The binder, an antibody Fv, covers a mixed surface of strands and loops on a CC domain-containing protein from Strongyloidea. Prolines, cysteines and aliphatic side chains lie there alongside charged groups.

Target sequence: MQQLSVVLFAAFVCTVLTSSPKAVGPCILDRCQRGFMCSDSECVPNPNEIEELGPCVNSLCPKTYLCNDDTCIRPIPKVRAGSEPIGPCVNNLCPDSHMCVTEDYKCYPME

Starting Fv: VH: QVQLVQSGAEVKKPGASVKVSCKASGYSFTYPVINWVRQAPGQGLEWMGWILLVLGMTNYAQKVQGRVTMTADTSTSTAYMDLRSLRSDDTAVYYCARDFLEDGIYTIRVWGQGTTVTVSS VL: DIVMTQTPLSLSVTPGQPASISCKSSQSLVFSYNETGLYWYLQKPGQPPQLLIYKVSNRESGVPDRFSGSGSGTDFTLKISRVEAEDVGIYYCMQSIGSTDTFGQGTKVEIK

Predicted starting complex, target first:
Amino acid sequence: MQQLSVVLFAAFVCTVLTSSPKAVGPCILDRCQRGFMCSDSECVPNPNEIEELGPCVNSLCPKTYLCNDDTCIRPIPKVRAGSEPIGPCVNNLCPDSHMCVTEDYKCYPME
Amino acid sequence: QVQLVQSGAEVKKPGASVKVSCKASGYSFTYPVINWVRQAPGQGLEWMGWILLVLGMTNYAQKVQGRVTMTADTSTSTAYMDLRSLRSDDTAVYYCARDFLEDGIYTIRVWGQGTTVTVSS
Amino acid sequence: DIVMTQTPLSLSVTPGQPASISCKSSQSLVFSYNETGLYWYLQKPGQPPQLLIYKVSNRESGVPDRFSGSGSGTDFTLKISRVEAEDVGIYYCMQSIGSTDTFGQGTKVEIK
């Protein structure tokens, strides 16, 4: 009880302040839109594939973000697996639809 | 810096479809978002929707929901707006416009030259 | 939907005189990160729109200092201190605080 209370205080500050993700609809053929995973036939946010911006304001989020359980979330873009870079980054920037990979500072196509 | 070049004018009959392209060029610091905005003759600007090029995420204005599809070709940084079941009141100049993300809010800063679509019998 | 209402819808101005355009939103445009998603665009005859003012009062690069924006919450104003012939066109306010954008009806500015 006391050991759990101490652990819950540290994790409690973290976990109590965060909203639980909530489903955005049913899975279709066991699939969900990007950034979501199928859990019990419902699409829920996949924390490994999303980024959070901050709280919603009147249930609104900036463009490209969705309001999910009072938090604005968006899928994280990924480098296309096995792709070749198109050239070096310029001031850590790349042409549209490419991202700068910090490991070699080259521009790779996004998935 | 960033430039947007749209496809040429189109003349269509009612019931047809039209697909307008918008090619973005130049370097960008932020996720590329393309808006589509139309303007009927003598009328104001009407926002139609946006697409995030890299993820294909879209949001459409209620008035055109069900008739519009926005797509992107990420390899060429080109956005497309496909409007189906055309009516005479779809006659307008169609603009693409590029958003830029600054401090968590988007600003539409760059506009294409416009594409005139005329729908007539 | 957030409704944007501009007044006046038409303005005829003697060159060198000031002009003022009002834009009212149906709800507050204050948004996350203490930003206000209110923008002003000018569409000159035969041209696409161009950005004048972003986030209420910030003048876009290349826009003359005779243009200024002000306001807060739901009430916003674009002012032109001395109207010139090149300022003729239609002025639009726009909100962009959520997933959709809304333009005002436009204010046509003419030289008399």

Binder residues are marked HC (heavy chain) or LC (light chain), and unmarked residues belong to the target. Numbering runs sequentially along each chain rather than following an antibody scheme. All structures and binding effects here are computed, and would need experiments to confirm them.

## Candidate 1: three loops

With HC P32R + HC R98H + LC F31D, predicted affinity falls below that of the starting design, the initial incumbent. There, HC P32 rests against D96, HC R98 forms a salt bridge with it, and LC F31 covers V57, L60, C61 and P62. The candidate cannot be placed reliably. Losing the bridge or putting a carboxylate on a nonpolar patch could each be responsible.

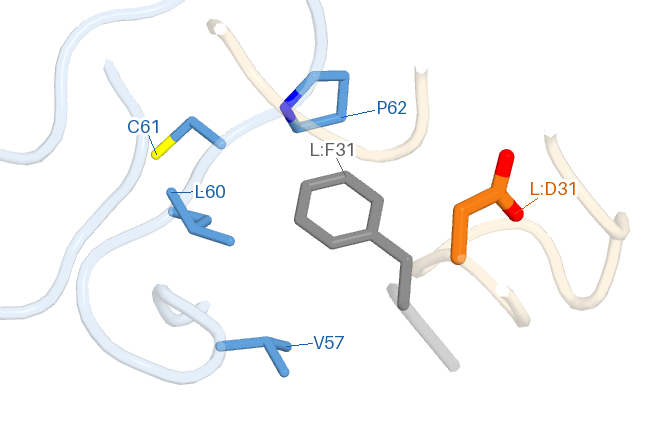
LC F31D, old side chain in gray and new in orange, with target V57, L60, C61 and P62 in blue. In every panel, a dashed line is a polar contact in that particular model; the text counts only contacts that most of the models share.

## Candidate 2: arginine in CDR-L3

Once LC S99R is introduced, the Fv is predicted to bind far more loosely. The serine only grazes C61 and K63, and the arginine variant has no dependable binding geometry. A long cation near K63 is plausibly repelled.

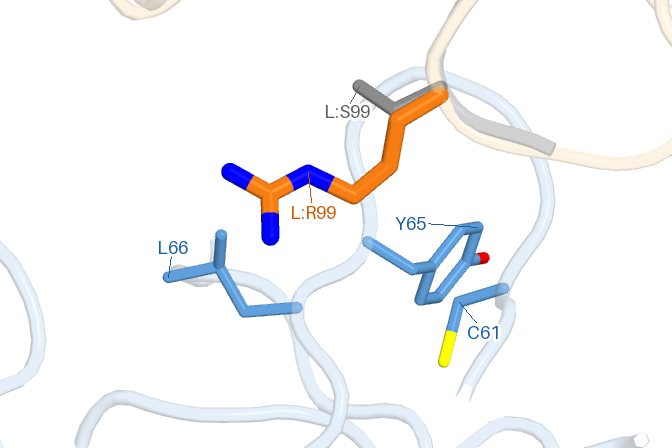
LC S99R overlaid on the incumbent's pose, with target C61, Y65 and L66.

## Candidate 3: tryptophan in CDR-L3

The Fv bearing LC D101W is expected to stick far worse than the incumbent. The aspartate pairs with K63, which also engages HC D99 and HC N35. Tryptophan adds bulk and cannot supply that charge, a likely explanation, although its own placement is uncertain.

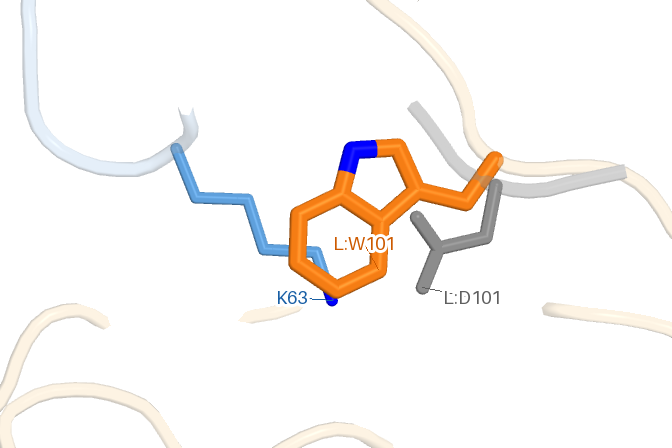
LC D101W overlaid on the incumbent's pose, beside target K63.

## Candidate 4: redistributing charge

HC M57E + LC V30L + LC D101S disfavors predicted binding. In the incumbent, HC M57 lies against T64 and LC V30 has no steady contact. The new contacts are unresolved, but serine cannot keep the salt bridge from LC D101 to K63, making that mutation a reasonable suspect.

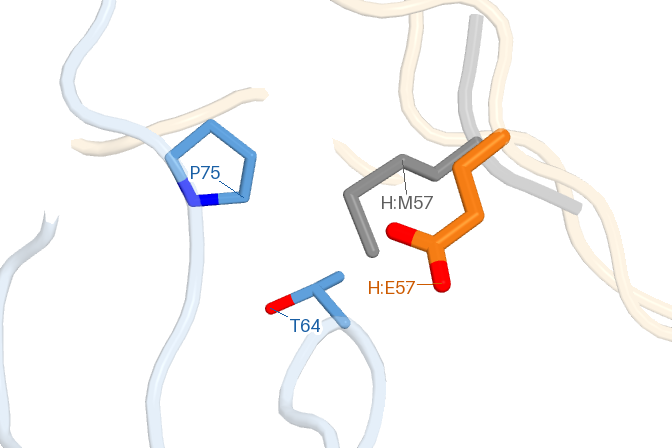
HC M57E with target T64 and P75.

## Candidate 5: aromatic exchanges

Computed binding strength for HC P32Y + HC W50Q + LC F31W is far lower than the incumbent's. The mutations enlarge the residue beside D96, remove the indole lying on K63 and T64, and widen the ring over V57 and L60. Crowding or lost packing may contribute, but no trustworthy complex emerges to distinguish them.

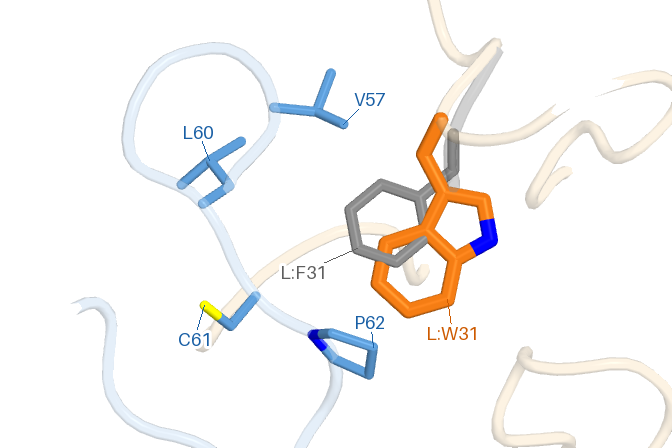
LC F31W overlaid on the incumbent's pose, with target V57, L60, C61 and P62.

## Candidate 6: CDR-H2 and CDR-L1

In HC M57N + LC Q27W + LC Y33M, modelled recognition of the target is poorer. LC Y33 originally leans on L53 and hydrogen-bonds to its backbone, HC M57 meets T64, and LC Q27 has no stable partner. Methionine lacks the tyrosine hydroxyl, but with the candidate's orientation unsettled, the cause stays open.

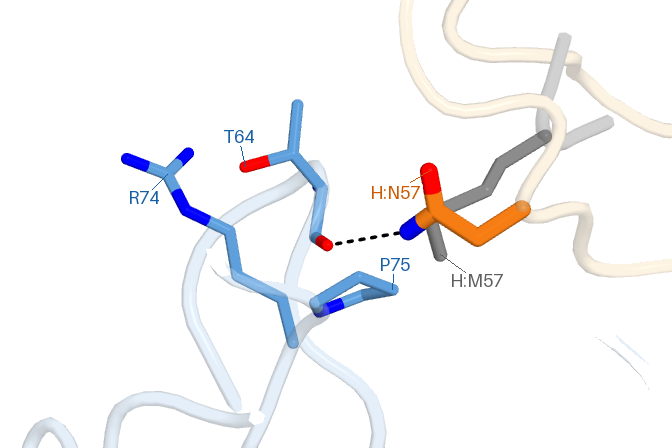
HC M57N with target T64, R74 and P75.

## Candidate 7: phenylalanine in CDR-L1

Predicted affinity increases with LC S32F, which becomes the incumbent. Where serine merely brushes V57, phenylalanine spreads across L53, G54, V57, P62 and C72. Neighbouring LC Y33 gives up both its packing and its hydrogen bond with L53, so burying this nonpolar patch apparently more than repays those losses.

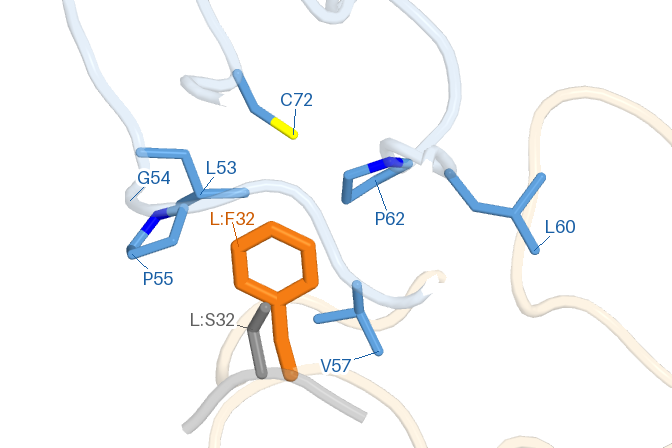
LC S32F among target L53, G54, V57, P62 and C72.

## Candidate 8: CDR-H2 and CDR-L3

With HC M57Y + LC I97R in place, the Fv is predicted to bind more loosely. HC Y57 trades T64 for P75, and LC R97 retains little of isoleucine's contact with L60. HC Y31 gains a hydrogen bond to the P75 backbone, but HC L55 leaves P77 and HC Y106 loses its bond to the K63 backbone. Those losses, or the charge beside a leucine, may outweigh the gains.

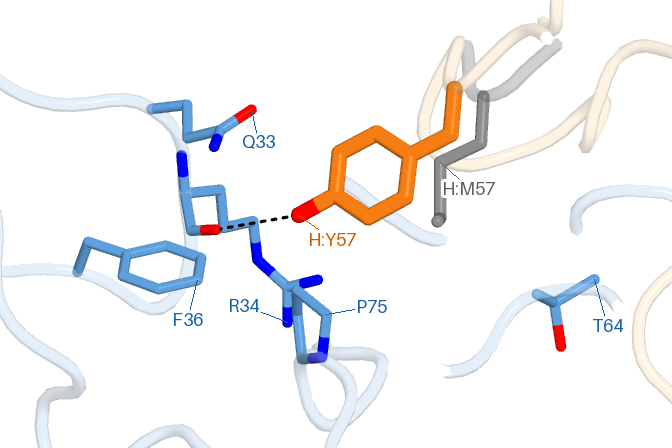
HC M57Y with target R34, T64 and P75.

## Candidate 9: both CDR3 loops

The Fv carrying HC L101F + LC D101K is expected to hold the target far less well than the incumbent. HC L101 makes only glancing contact with P62 and Y65, while the LC mutation turns a partner of K63 into a like charge. No reliable pose results. Repulsion is a likely cause, consistent with the decline in every candidate that replaces LC D101.

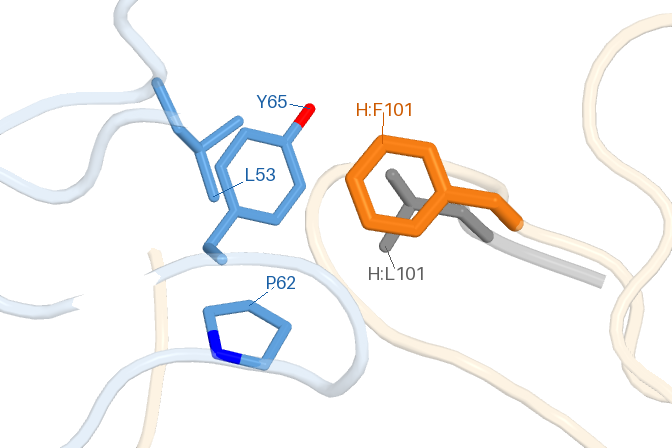
HC L101F overlaid on the incumbent's pose, with target L53, P62 and Y65.

## Candidate 10: both CDR1 loops

HC G26N + HC Y27F + LC F32L has a roughly neutral influence on predicted binding, and the incumbent stays. HC N26 finds no steady partner, and HC F27 withdraws from L93, C94 and P95. LC L32 keeps L53, V57 and P62 but not G54 or C72, while LC I97 leaves L60. New contacts elsewhere, including a hydrogen bond from HC S28 to the C94 backbone, may compensate.

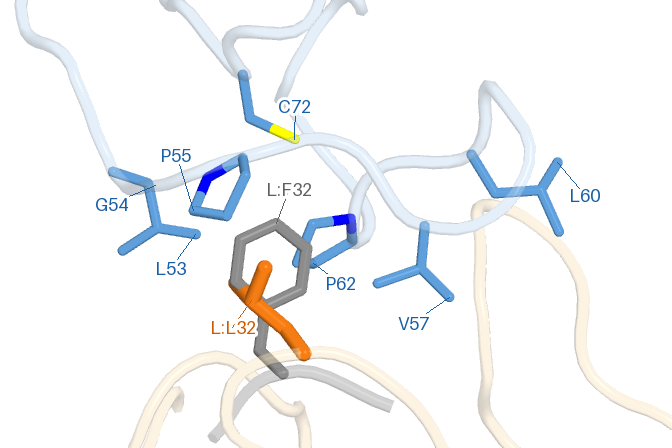
LC F32L with target L53, G54, V57, P62 and C72.

## Candidate 11: tryptophan in CDR-H1

Computed binding strength for HC Y27W is about level with the incumbent's, and tyrosine is retained. The indole keeps L93, C94 and P95 and also reaches V90. This patch seems to accept a larger ring without rewarding it.

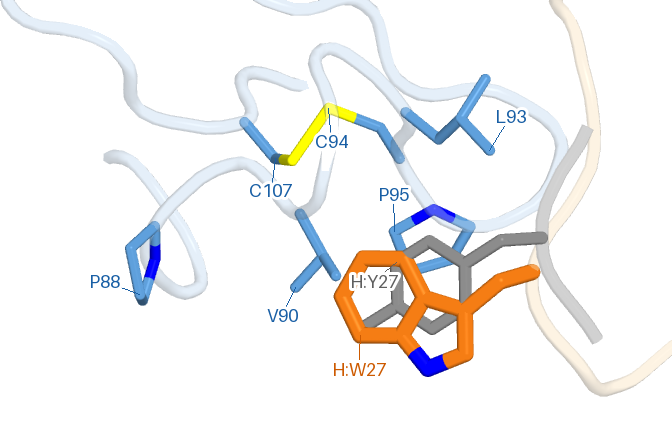
HC Y27W with target V90, L93, C94 and P95.

## Candidate 12: nonpolar positions

In HC F29S + HC M57Q + LC I97V, predicted recognition is better, and all three mutations are carried forward. HC S29 gives up phenylalanine's contact with N92 and only skims L93 and D96. HC Q57 stays on T64, while LC V97 draws back from L60. These local changes do not readily explain the gain. It may come from adjustments elsewhere, as HC Y31 bonds to the P75 backbone and HC S77 settles against D96.

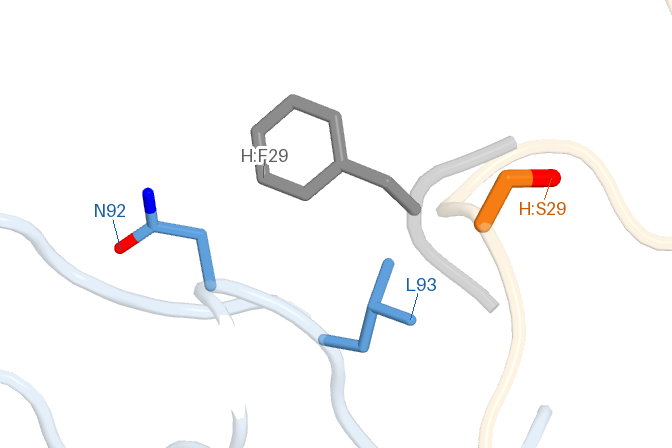
HC F29S with target N92 and L93.

## Candidate 13: aliphatic substitutions

Modelled affinity decreases with HC Y27V + HC G104L + LC G98A. Tyrosine here spans V90, L93, C94 and P95, whereas valine keeps only C94. HC L104 and LC A98 add packing against L53 and L60 respectively, but hydrogen bonds from HC N35 to K63 and HC Y31 to P75 disappear. Either losing the ring or restricting the glycine-containing loops could account for the decline.

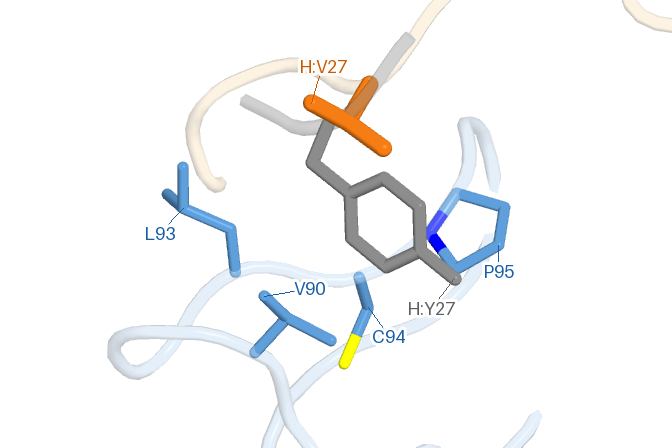
HC Y27V with target V90, L93, C94 and P95.

## Candidate 14: CDR3 loops and CDR-L1

With HC L101E + LC G37M + LC S99Q, the Fv is predicted to bind more tightly and becomes the incumbent. HC E101 turns a marginal contact with R74 into a salt bridge. LC Q99 reaches further than serine, lying along P62 and K63 and hydrogen-bonding to the backbones of P62 and Y65. Unlike arginine, it offers that reach without a positive charge.

LC M37, like the glycine before it, has no steady contact, and LC F32 slips off G54 and P55. The new polar interactions probably drive the gain, though their shares cannot be separated.

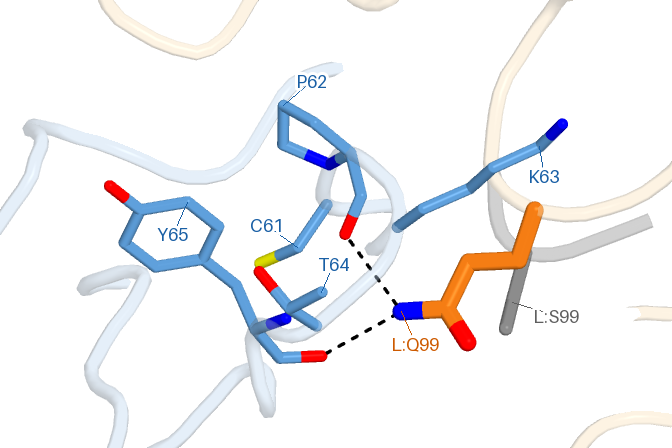
LC S99Q with target P62, K63 and Y65.

## Candidate 15: neighbours in CDR-H1

The Fv bearing HC T30A + HC Y31Q is expected to stick better than the incumbent, and replaces it. HC A30 meets M110, where threonine met P77. HC Q31 keeps R74 and P77 but loses the bond to the P75 backbone. LC F32 regains G54 and P55, while HC P32 leaves D96 and HC Y106 loses a hydrogen bond to T64. These mixed changes give no clear reason for the improvement.

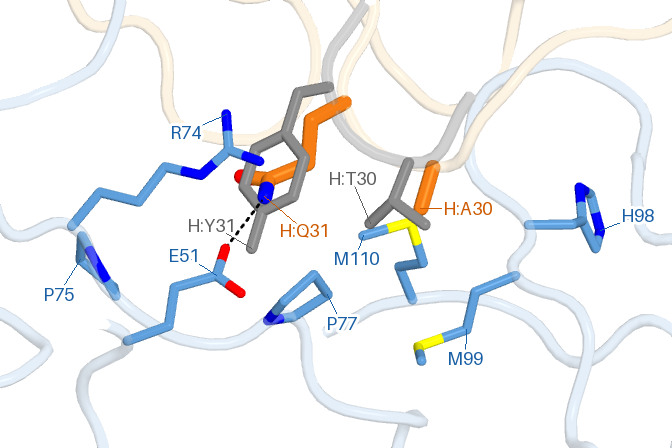
HC T30A + HC Y31Q with target R74, P75, P77 and M110.

## The resulting design

Candidate 15 is the best overall, with predicted binding far better than the start and a confidently modelled interface. It carries HC F29S + HC T30A + HC Y31Q + HC M57Q + HC L101E + LC S32F + LC G37M + LC S99Q.

Final Fv: VH: QVQLVQSGAEVKKPGASVKVSCKASGYSSAQPVINWVRQAPGQGLEWMGWILLVLGQTNYAQKVQGRVTMTADTSTSTAYMDLRSLRSDDTAVYYCARDFEEDGIYTIRVWGQGTTVTVSS VL: DIVMTQTPLSLSVTPGQPASISCKSSQSLVFFYNETMLYWYLQKPGQPPQLLIYKVSNRESGVPDRFSGSGSGTDFTLKISRVEAEDVGIYYCMQSVGQTDTFGQGTKVEIK

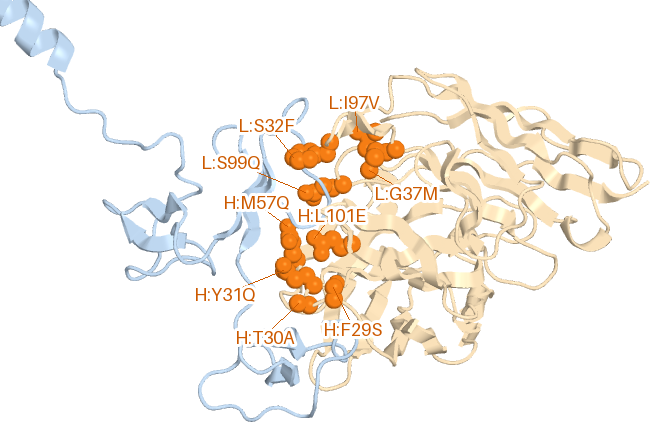
The final complex, with the target in pale blue, the binder in pale orange and side chains that differ from the start as orange spheres.

## What the target wants

The predictions favor complementary charges: HC D99 and LC D101 around K63, HC E101 at R74, and HC R98 at D96. Near K63, they also favor keeping HC N35, HC W50 and HC Y106, with a neutral hydrogen-bonding side chain such as LC Q99 reaching the target backbone.

The nonpolar patch around L53, V57 and P62 suits hydrophobic side chains, here LC F31 and LC F32, the latter being the only gain isolated to a single mutation. The patch around L93 and P95 accepts HC Y27 or HC W27 about equally. Small residues at HC 29 and HC 30 and glutamines at HC 31 and HC 57 are supported only in combination.

The predictions argue most clearly against replacing LC D101 or adding positive charge near K63. On weaker evidence from combined mutations, they also discourage charged side chains facing V57 and L60, and removing the ring at HC 27.